# Tuning a nanobody against a MarR-type protein

The starting design is a 119-residue nanobody modelled against an HTH marR-type domain-containing protein. It sits across target helices and their adjoining loops, using all three CDRs and part of its framework.

Target sequence: MSAPDAPATLAVESAPEADSTPDVETAIGDLQTHLNLIFARTRTLWRESAARIAPDLQVGGYKLLTFIERAGTASAHELAERFEMDKSVISRQVRMLEELGLLESRPDERDGRLRVLSATPTAREALSELRRDHSVRLHTVMAELSPEEIRAASKVFRLLSEV

Starting nanobody: EVQLVESGGGVVQPGGSLRLSCAASGSGITILNVYWYRQAAGIERELIATIYSSGATSYVDSVKGRFTISRDNSENTMYLQMNSLRAEDTGLYYCAAWIRRGDDESLYWGQGTLVTVSS

A model of the two together, with the target as the first chain:
Amino acid sequence: MSAPDAPATLAVESAPEADSTPDVETAIGDLQTHLNLIFARTRTLWRESAARIAPDLQVGGYKLLTFIERAGTASAHELAERFEMDKSVISRQVRMLEELGLLESRPDERDGRLRVLSATPTAREALSELRRDHSVRLHTVMAELSPEEIRAASKVFRLLSEV
Amino acid sequence: EVQLVESGGGVVQPGGSLRLSCAASGSGITILNVYWYRQAAGIERELIATIYSSGATSYVDSVKGRFTISRDNSENTMYLQMNSLRAEDTGLYYCAAWIRRGDDESLYWGQGTLVTVSS
Repeated sequence: MSAPDAPATLAVESAPEADSTPDVETAIGDLQTHLNLIFARTRTLWRESAARIAPDLQVGGYKLLTFIERAGTASAHELAERFEMDKSVISRQVRMLEELGLLESRPDERDGRLRVLSATPTAREALSELRRDHSVRLHTVMAELSPEEIRAASKVFRLLSEV
Repeated sequence: EVQLVESGGGVVQPGGSLRLSCAASGSGITILNVYWYRQAAGIERELIATIYSSGATSYVDSVKGRFTISRDNSENTMYLQMNSLRAEDTGLYYCAAWIRRGDDESLYWGQGTLVTVSS
């Protein structure tokens, strides 16, 4: 690139010398906007996921089901403690899930008076398919990004989680 | 436009059988999960059977062993085979399905088909 002439050093260039501060502020504003949209989308995704298991299943019941499925087994006491939910709400959700054939109960091996809950094979298959669908959608979106872009996004989420 | 239309309802004697059908119309659709609901007079509708896109099924206790949900994906048609029918099975039967079309997924409902079990 040629060095500029001496008179050109005195002229104000009209080239768009982007002010990095306004561009950074705009980018941060866009990030904040999209972060809020992600939270709203997450609430919608939870509701849709629950309804896909059963149209009248609420998010609370869906969360109980997924927790039990991941844990292998759970007691009602563990659920009440884990989810900070009223025991009566938990009982209704568990009963609904049992009636739908998604949960089953059995006696505790060490104390036959206690009941433990587990997800049925049907529930495990349904949840596995839902997880697969969510994973496919995530990978489809990520295929549009470079590895550098994915790493940058990961760094942003890591920094925000460490506040 | 996606629509679900039930058929196969009617009057049957106790102990009899009926097969309900639910046909989905629309081009480029994929039927995901399918649900059958029943609504007796004066009662909230209840989910009675589900078939997931995996083929896994679930039933409420009151219909287990008597009802069978199934699907034919090549015809976009879902079925509820109802055997050993009882008077308490009388009601309006709805199908519902999660249906994907392109990037959109949504829950659709049929209008219902009436089943009457009486002597």

Residues are numbered sequentially along each chain, not by an antibody scheme. The binder's N33, Y35, Y52 and W98 hydrogen-bond to the target backbone from A51 to I53, while its Y35, Y37 and L107 gather around target P55. CDR2 reaches target L100, T122 and E129, and CDR3 forms salt bridges with target R52, D133 and R137.

All structures and binding changes here come from computational prediction, not measurement. Each step mutates the template, meaning the best design so far.

1. Is the L32Y variant a poorer binder than the template? Result: Yes, it is predicted to be far poorer. L32 in CDR1 only grazes target R52, yet with tyrosine there the nanobody has no reliable pose. The ring may be too bulky for this spot.

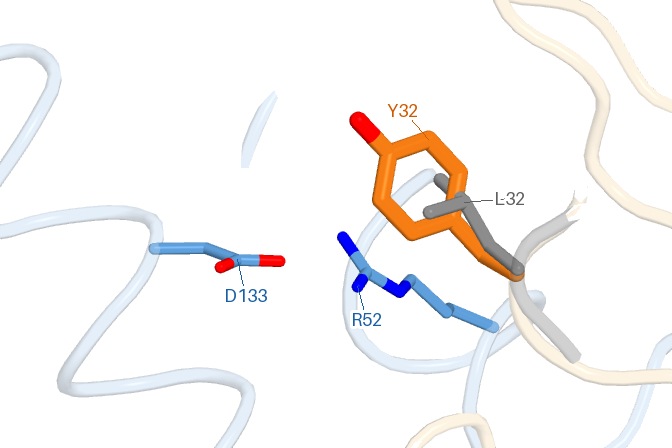
L32Y overlaid on the template's pose, with the old side chain in gray, the new one in orange and target R52 and D133 in blue. In every panel, a dashed line is a polar contact in that particular model; the discussion ignores those that don't recur across predictions.

2. Suppose T57S is introduced. What happens to binding? Result: It is predicted to weaken sharply. T57 in CDR2 hydrogen-bonds to target T122 through its backbone, which serine could also do. The variant cannot be placed with confidence, and the contacts do not explain why.

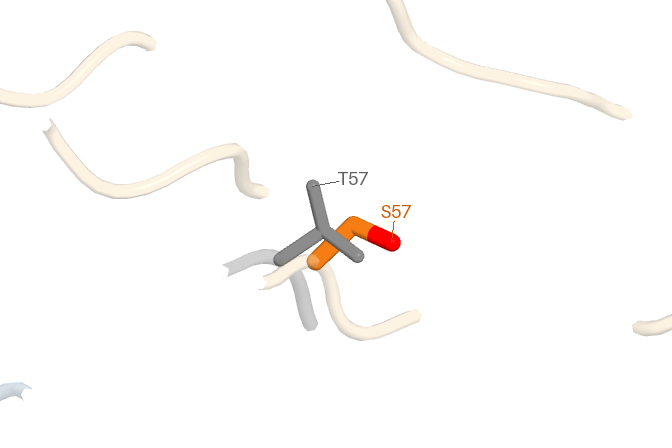
T57S, with no target residue near enough to be drawn.

3. How does L107T rate as a modification? Result: Beneficial, by prediction, and it joins the template. Both leucine and threonine at this CDR3 position rest against target P55. A smaller, more polar side chain seems sufficient, though the shared contact leaves the gain unexplained.

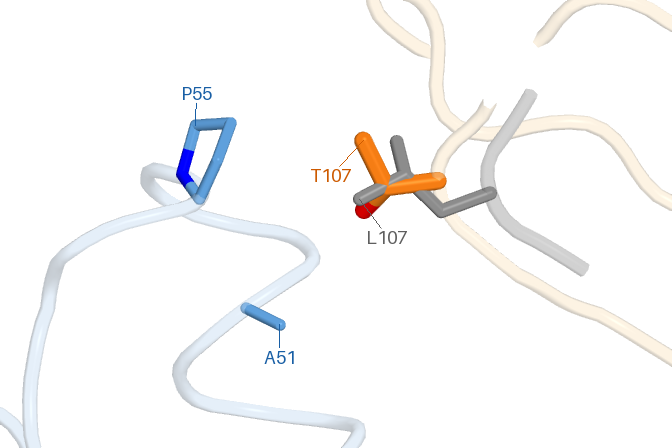
L107T beside target A51 and P55.

4. Is A56R bad news for binding? Result: Yes, the prediction is very bad news. A56 in CDR2 lies against target T122 and E125, and the arginine variant finds no dependable pose. Despite the nearby negative charge, there is probably too little room for so long a side chain.

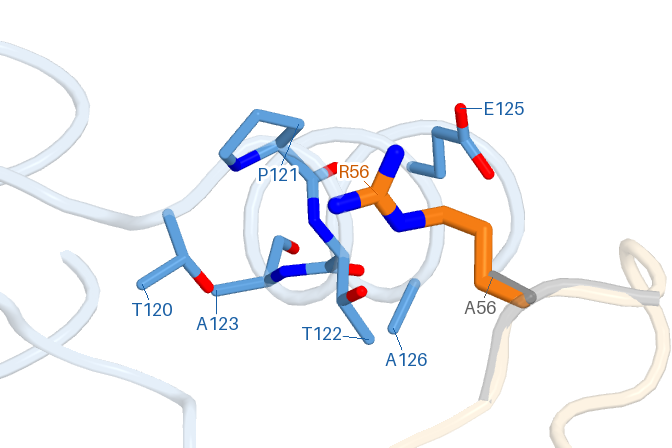
A56R overlaid on the template's pose, near target T122, E125 and A126.

5. If the template acquires W98K, which way does binding move? Result: Steeply downward, in the model. W98 in CDR3 covers target E48, A51 and R52, and with lysine no convincing complex forms. A flexible, charged chain probably cannot replace a broad ring on this helix.

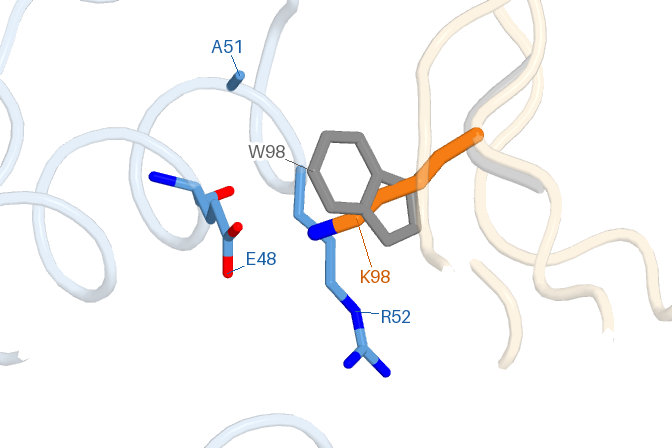
W98K overlaid on the template's pose, with target E48, A51 and R52.

6. Is the Y35F variant a poorer binder than the template? Result: No, it is predicted to be better, and it becomes the template. Removing the hydroxyl from this CDR1 residue costs a hydrogen bond to the backbone of target R52, but the ring now touches I53 and A54 as well as P55. Broader nonpolar packing appears to outweigh the lost bond.

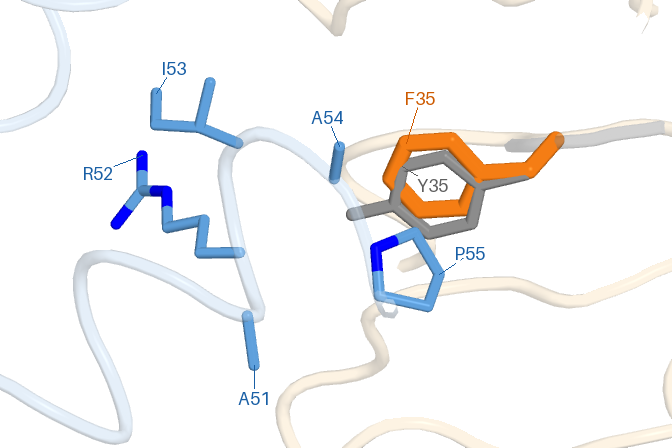
Y35F against the target stretch from A51 to P55.

7. Suppose A56S is introduced. What happens to binding? Result: Little change is predicted, so the template keeps alanine. Serine holds the contact with target T122 and adds a hydrogen bond to E125, while binder E105 gains a salt bridge to target R137. These polar contacts may only repay the cost of displacing water.

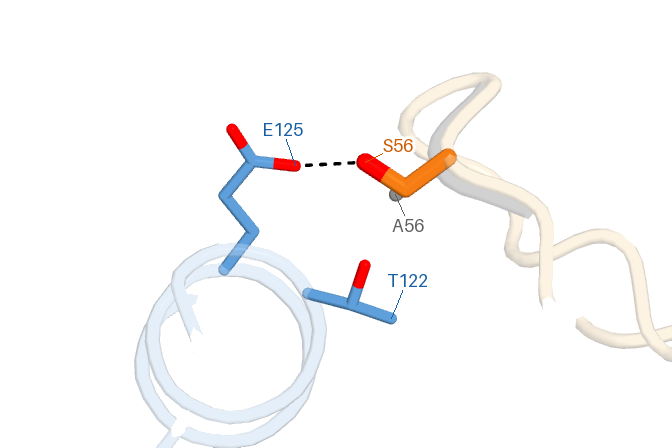
A56S with target T122 and E125.

8. How does D103S rate as a modification? Result: Neutral, by prediction, and the template stays. Neither aspartate nor serine at this CDR3 position makes lasting contact with the target, which fits the flat outcome.

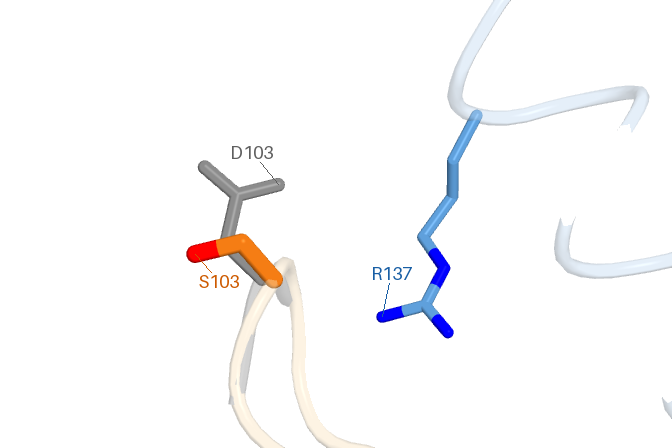
D103S with target R137.

9. Is N33D + Y52S + A56N + W98Y bad news for binding? Result: Yes, a large loss is predicted. In the template, N33 and Y52 bond to the backbone of target R52 and I53, Y52 and A56 lean on target T122, and W98 covers the helix around target A51. The variant has no trustworthy pose, and no single mutation can be blamed.

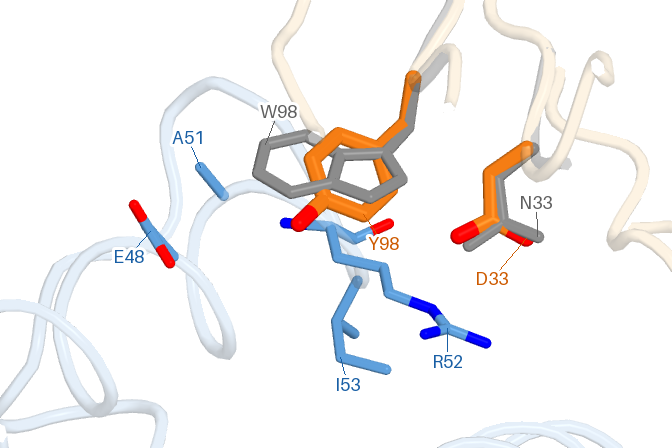
W98Y and N33D overlaid on the template's pose, with target E48, A51, R52 and I53.

10. If the template acquires L32G + S58A + D103S + S106G, which way does binding move? Result: Upward, in the model, and all four are carried forward. Position 58 in CDR2 trades a hydrogen bond to the backbone of target L100 for packing against that residue, while G32, S103 and G106 make no persistent contact. Nearby, binder Y52 moves its hydrogen bond from the backbone of target I53 to that of L100 and now touches L102, and binder N33 takes over the bond to I53. Binder F35 and Y37 lose their packing on target I53 and P55, respectively. The credit belongs to the set as a whole.

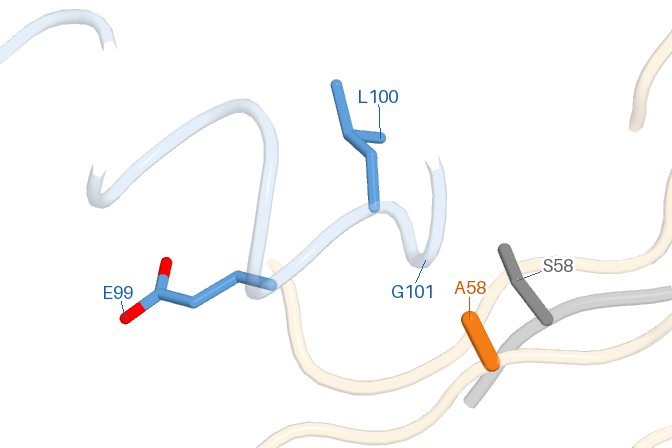
S58A beside target E99, L100 and G101.

11. Is the F35I variant a poorer binder than the template? Result: Yes, it is predicted to be poorer. Isoleucine still touches target A54 and P55, but binder Y37 loses its hydrogen bond to target D56. The flat ring may help keep this loop aligned with the framework.

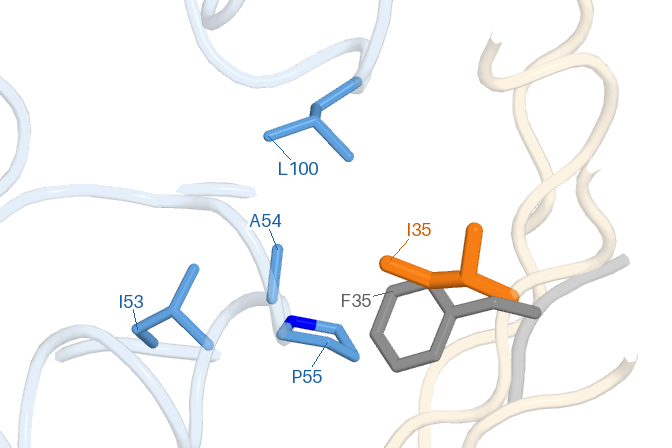
F35I with target I53, A54, P55 and L100.

12. Suppose F35M + S53R + S54V + Y59K is introduced. What happens to binding? Result: It is expected to weaken greatly. M35 keeps the contacts with target A54 and P55. In CDR2, R53 turns a hydrogen bond with target E129 into a salt bridge, V54 settles against target E125, and K59, like the tyrosine, only skims target E99. The bond from binder Y37 to target D56 disappears again, although the cause of the drop cannot be isolated.

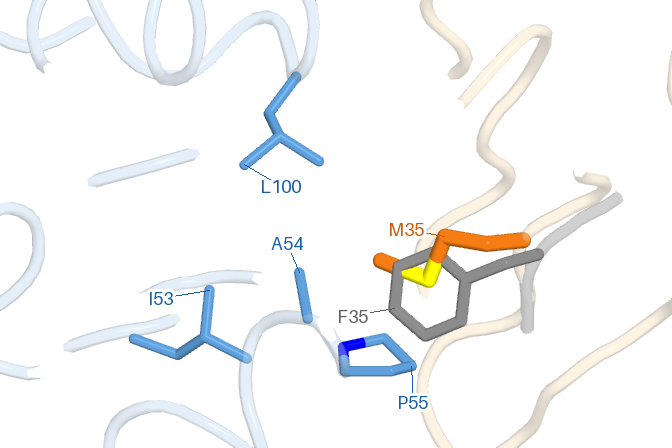
F35M with target I53, A54, P55 and L100.

13. How does T50W rate as a modification? Result: Very harmful, by prediction. T50 in CDR2 just brushes target L100, whereas tryptophan presses on E99 and L100 and bonds to the L100 backbone. Meanwhile binder L47 and A58 lose their packing on L100, and binder A56 leaves target T122. The large ring seems to wedge its neighbours away.

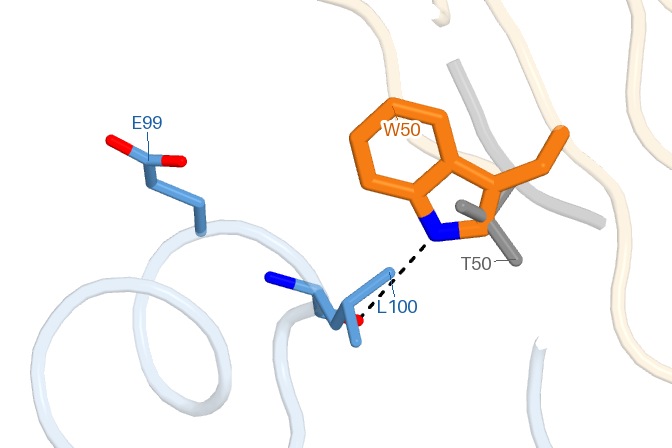
T50W beside target E99 and L100.

14. Is S54N bad news for binding? Result: Yes, a large loss is predicted. S54 in CDR2 hardly reaches target E125, while asparagine both touches it and hydrogen-bonds to it. These contacts look favorable and do not account for the loss.

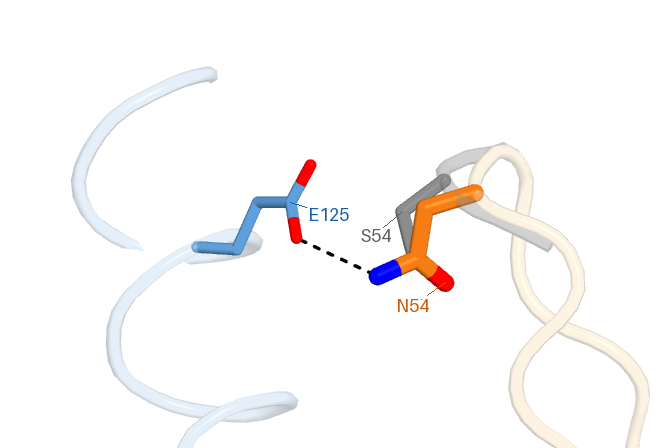
S54N with target E125.

15. If the template acquires F35Y + S54Q + A56S + R100F, which way does binding move? Result: Downward, in the model. Y35 bonds to the backbone of target R52 and I53, while binder N33 loses its bond to I53. Q54 and S56 add hydrogen bonds to target E129 and T122, respectively. In CDR3, F100 rests on target R52, removing the arginine's like-charge encounters with R52 and R137 but also its salt bridge to D133. The individual effects cannot be separated.

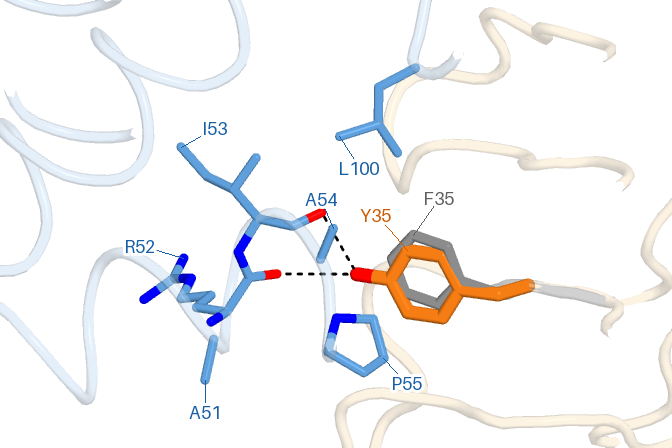
F35Y with target A51 to P55 and L100.

16. Is the N33Y + Y52S + S54R + E105W variant a poorer binder than the template? Result: Yes, it is predicted to be far poorer. The mutations remove the side chains that bond to the target backbone at R52, I53 and L100, along with E105's salt bridge to target R137, and put a long arginine near target E125. No credible pose emerges, and any of the four could contribute.

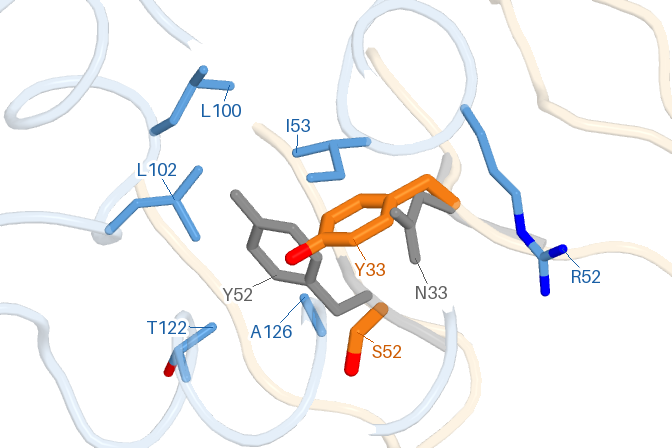
N33Y and Y52S overlaid on the template's pose, with target R52, I53, L100, L102 and T122.

17. Suppose Y52F is introduced. What happens to binding? Result: Little change is predicted, so the template keeps tyrosine. Phenylalanine gives up the hydrogen bond to target L100 but lies against that residue and still touches L102 and T122. Binder W98 also loses contact with target A51. The ring at position 52 appears to matter more than its hydroxyl.

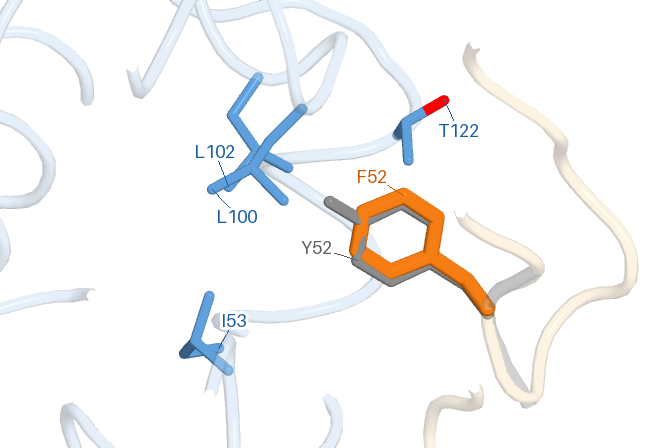
Y52F with target I53, L100, L102 and T122.

The best design is the template from step 10, carrying L32G + Y35F + S58A + D103S + S106G + L107T. It is predicted to bind far better than the start, with a confidently modelled interface.

Final nanobody: EVQLVESGGGVVQPGGSLRLSCAASGSGITIGNVFWYRQAAGIERELIATIYSSGATAYVDSVKGRFTISRDNSENTMYLQMNSLRAEDTGLYYCAAWIRRGSDEGTYWGQGTLVTVSS

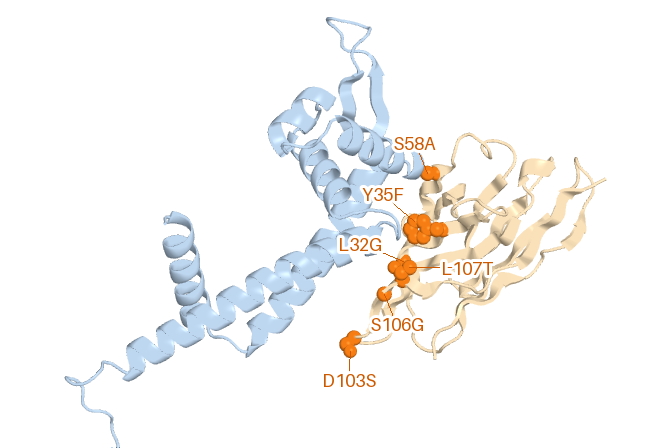
The final complex, with the target in pale blue, the binder in pale orange and the side chains that differ from the start as orange spheres.

What does this target want from a binder? Along the target's A51 to D56 stretch, the predictions favor aromatic packing supported by a few hydrogen bonds. Binder F35 lies on A54 and P55, W98 covers A51 and R52, N33 bonds to the backbone and Y37 bonds to D56. Phenylalanine is preferred to tyrosine or isoleucine at binder position 35, and threonine to leucine at 107.

Around target L100 and T122, the predictions favor an aromatic ring at binder position 52 among compact neighbours: T50, S54, T57, A58, and alanine or serine at 56. The best design also keeps polar links from binder S53, R100 and E105 to target E129, D133 and R137, respectively, though none is tested alone.

The predictions argue against bulky residues at binder positions 32, 50 and 56, lysine at 98, and even the mild-looking T57S and S54N. They also give little reason to add hydrogen bonds for their own sake, since several variants gain one and fare no better, or much worse.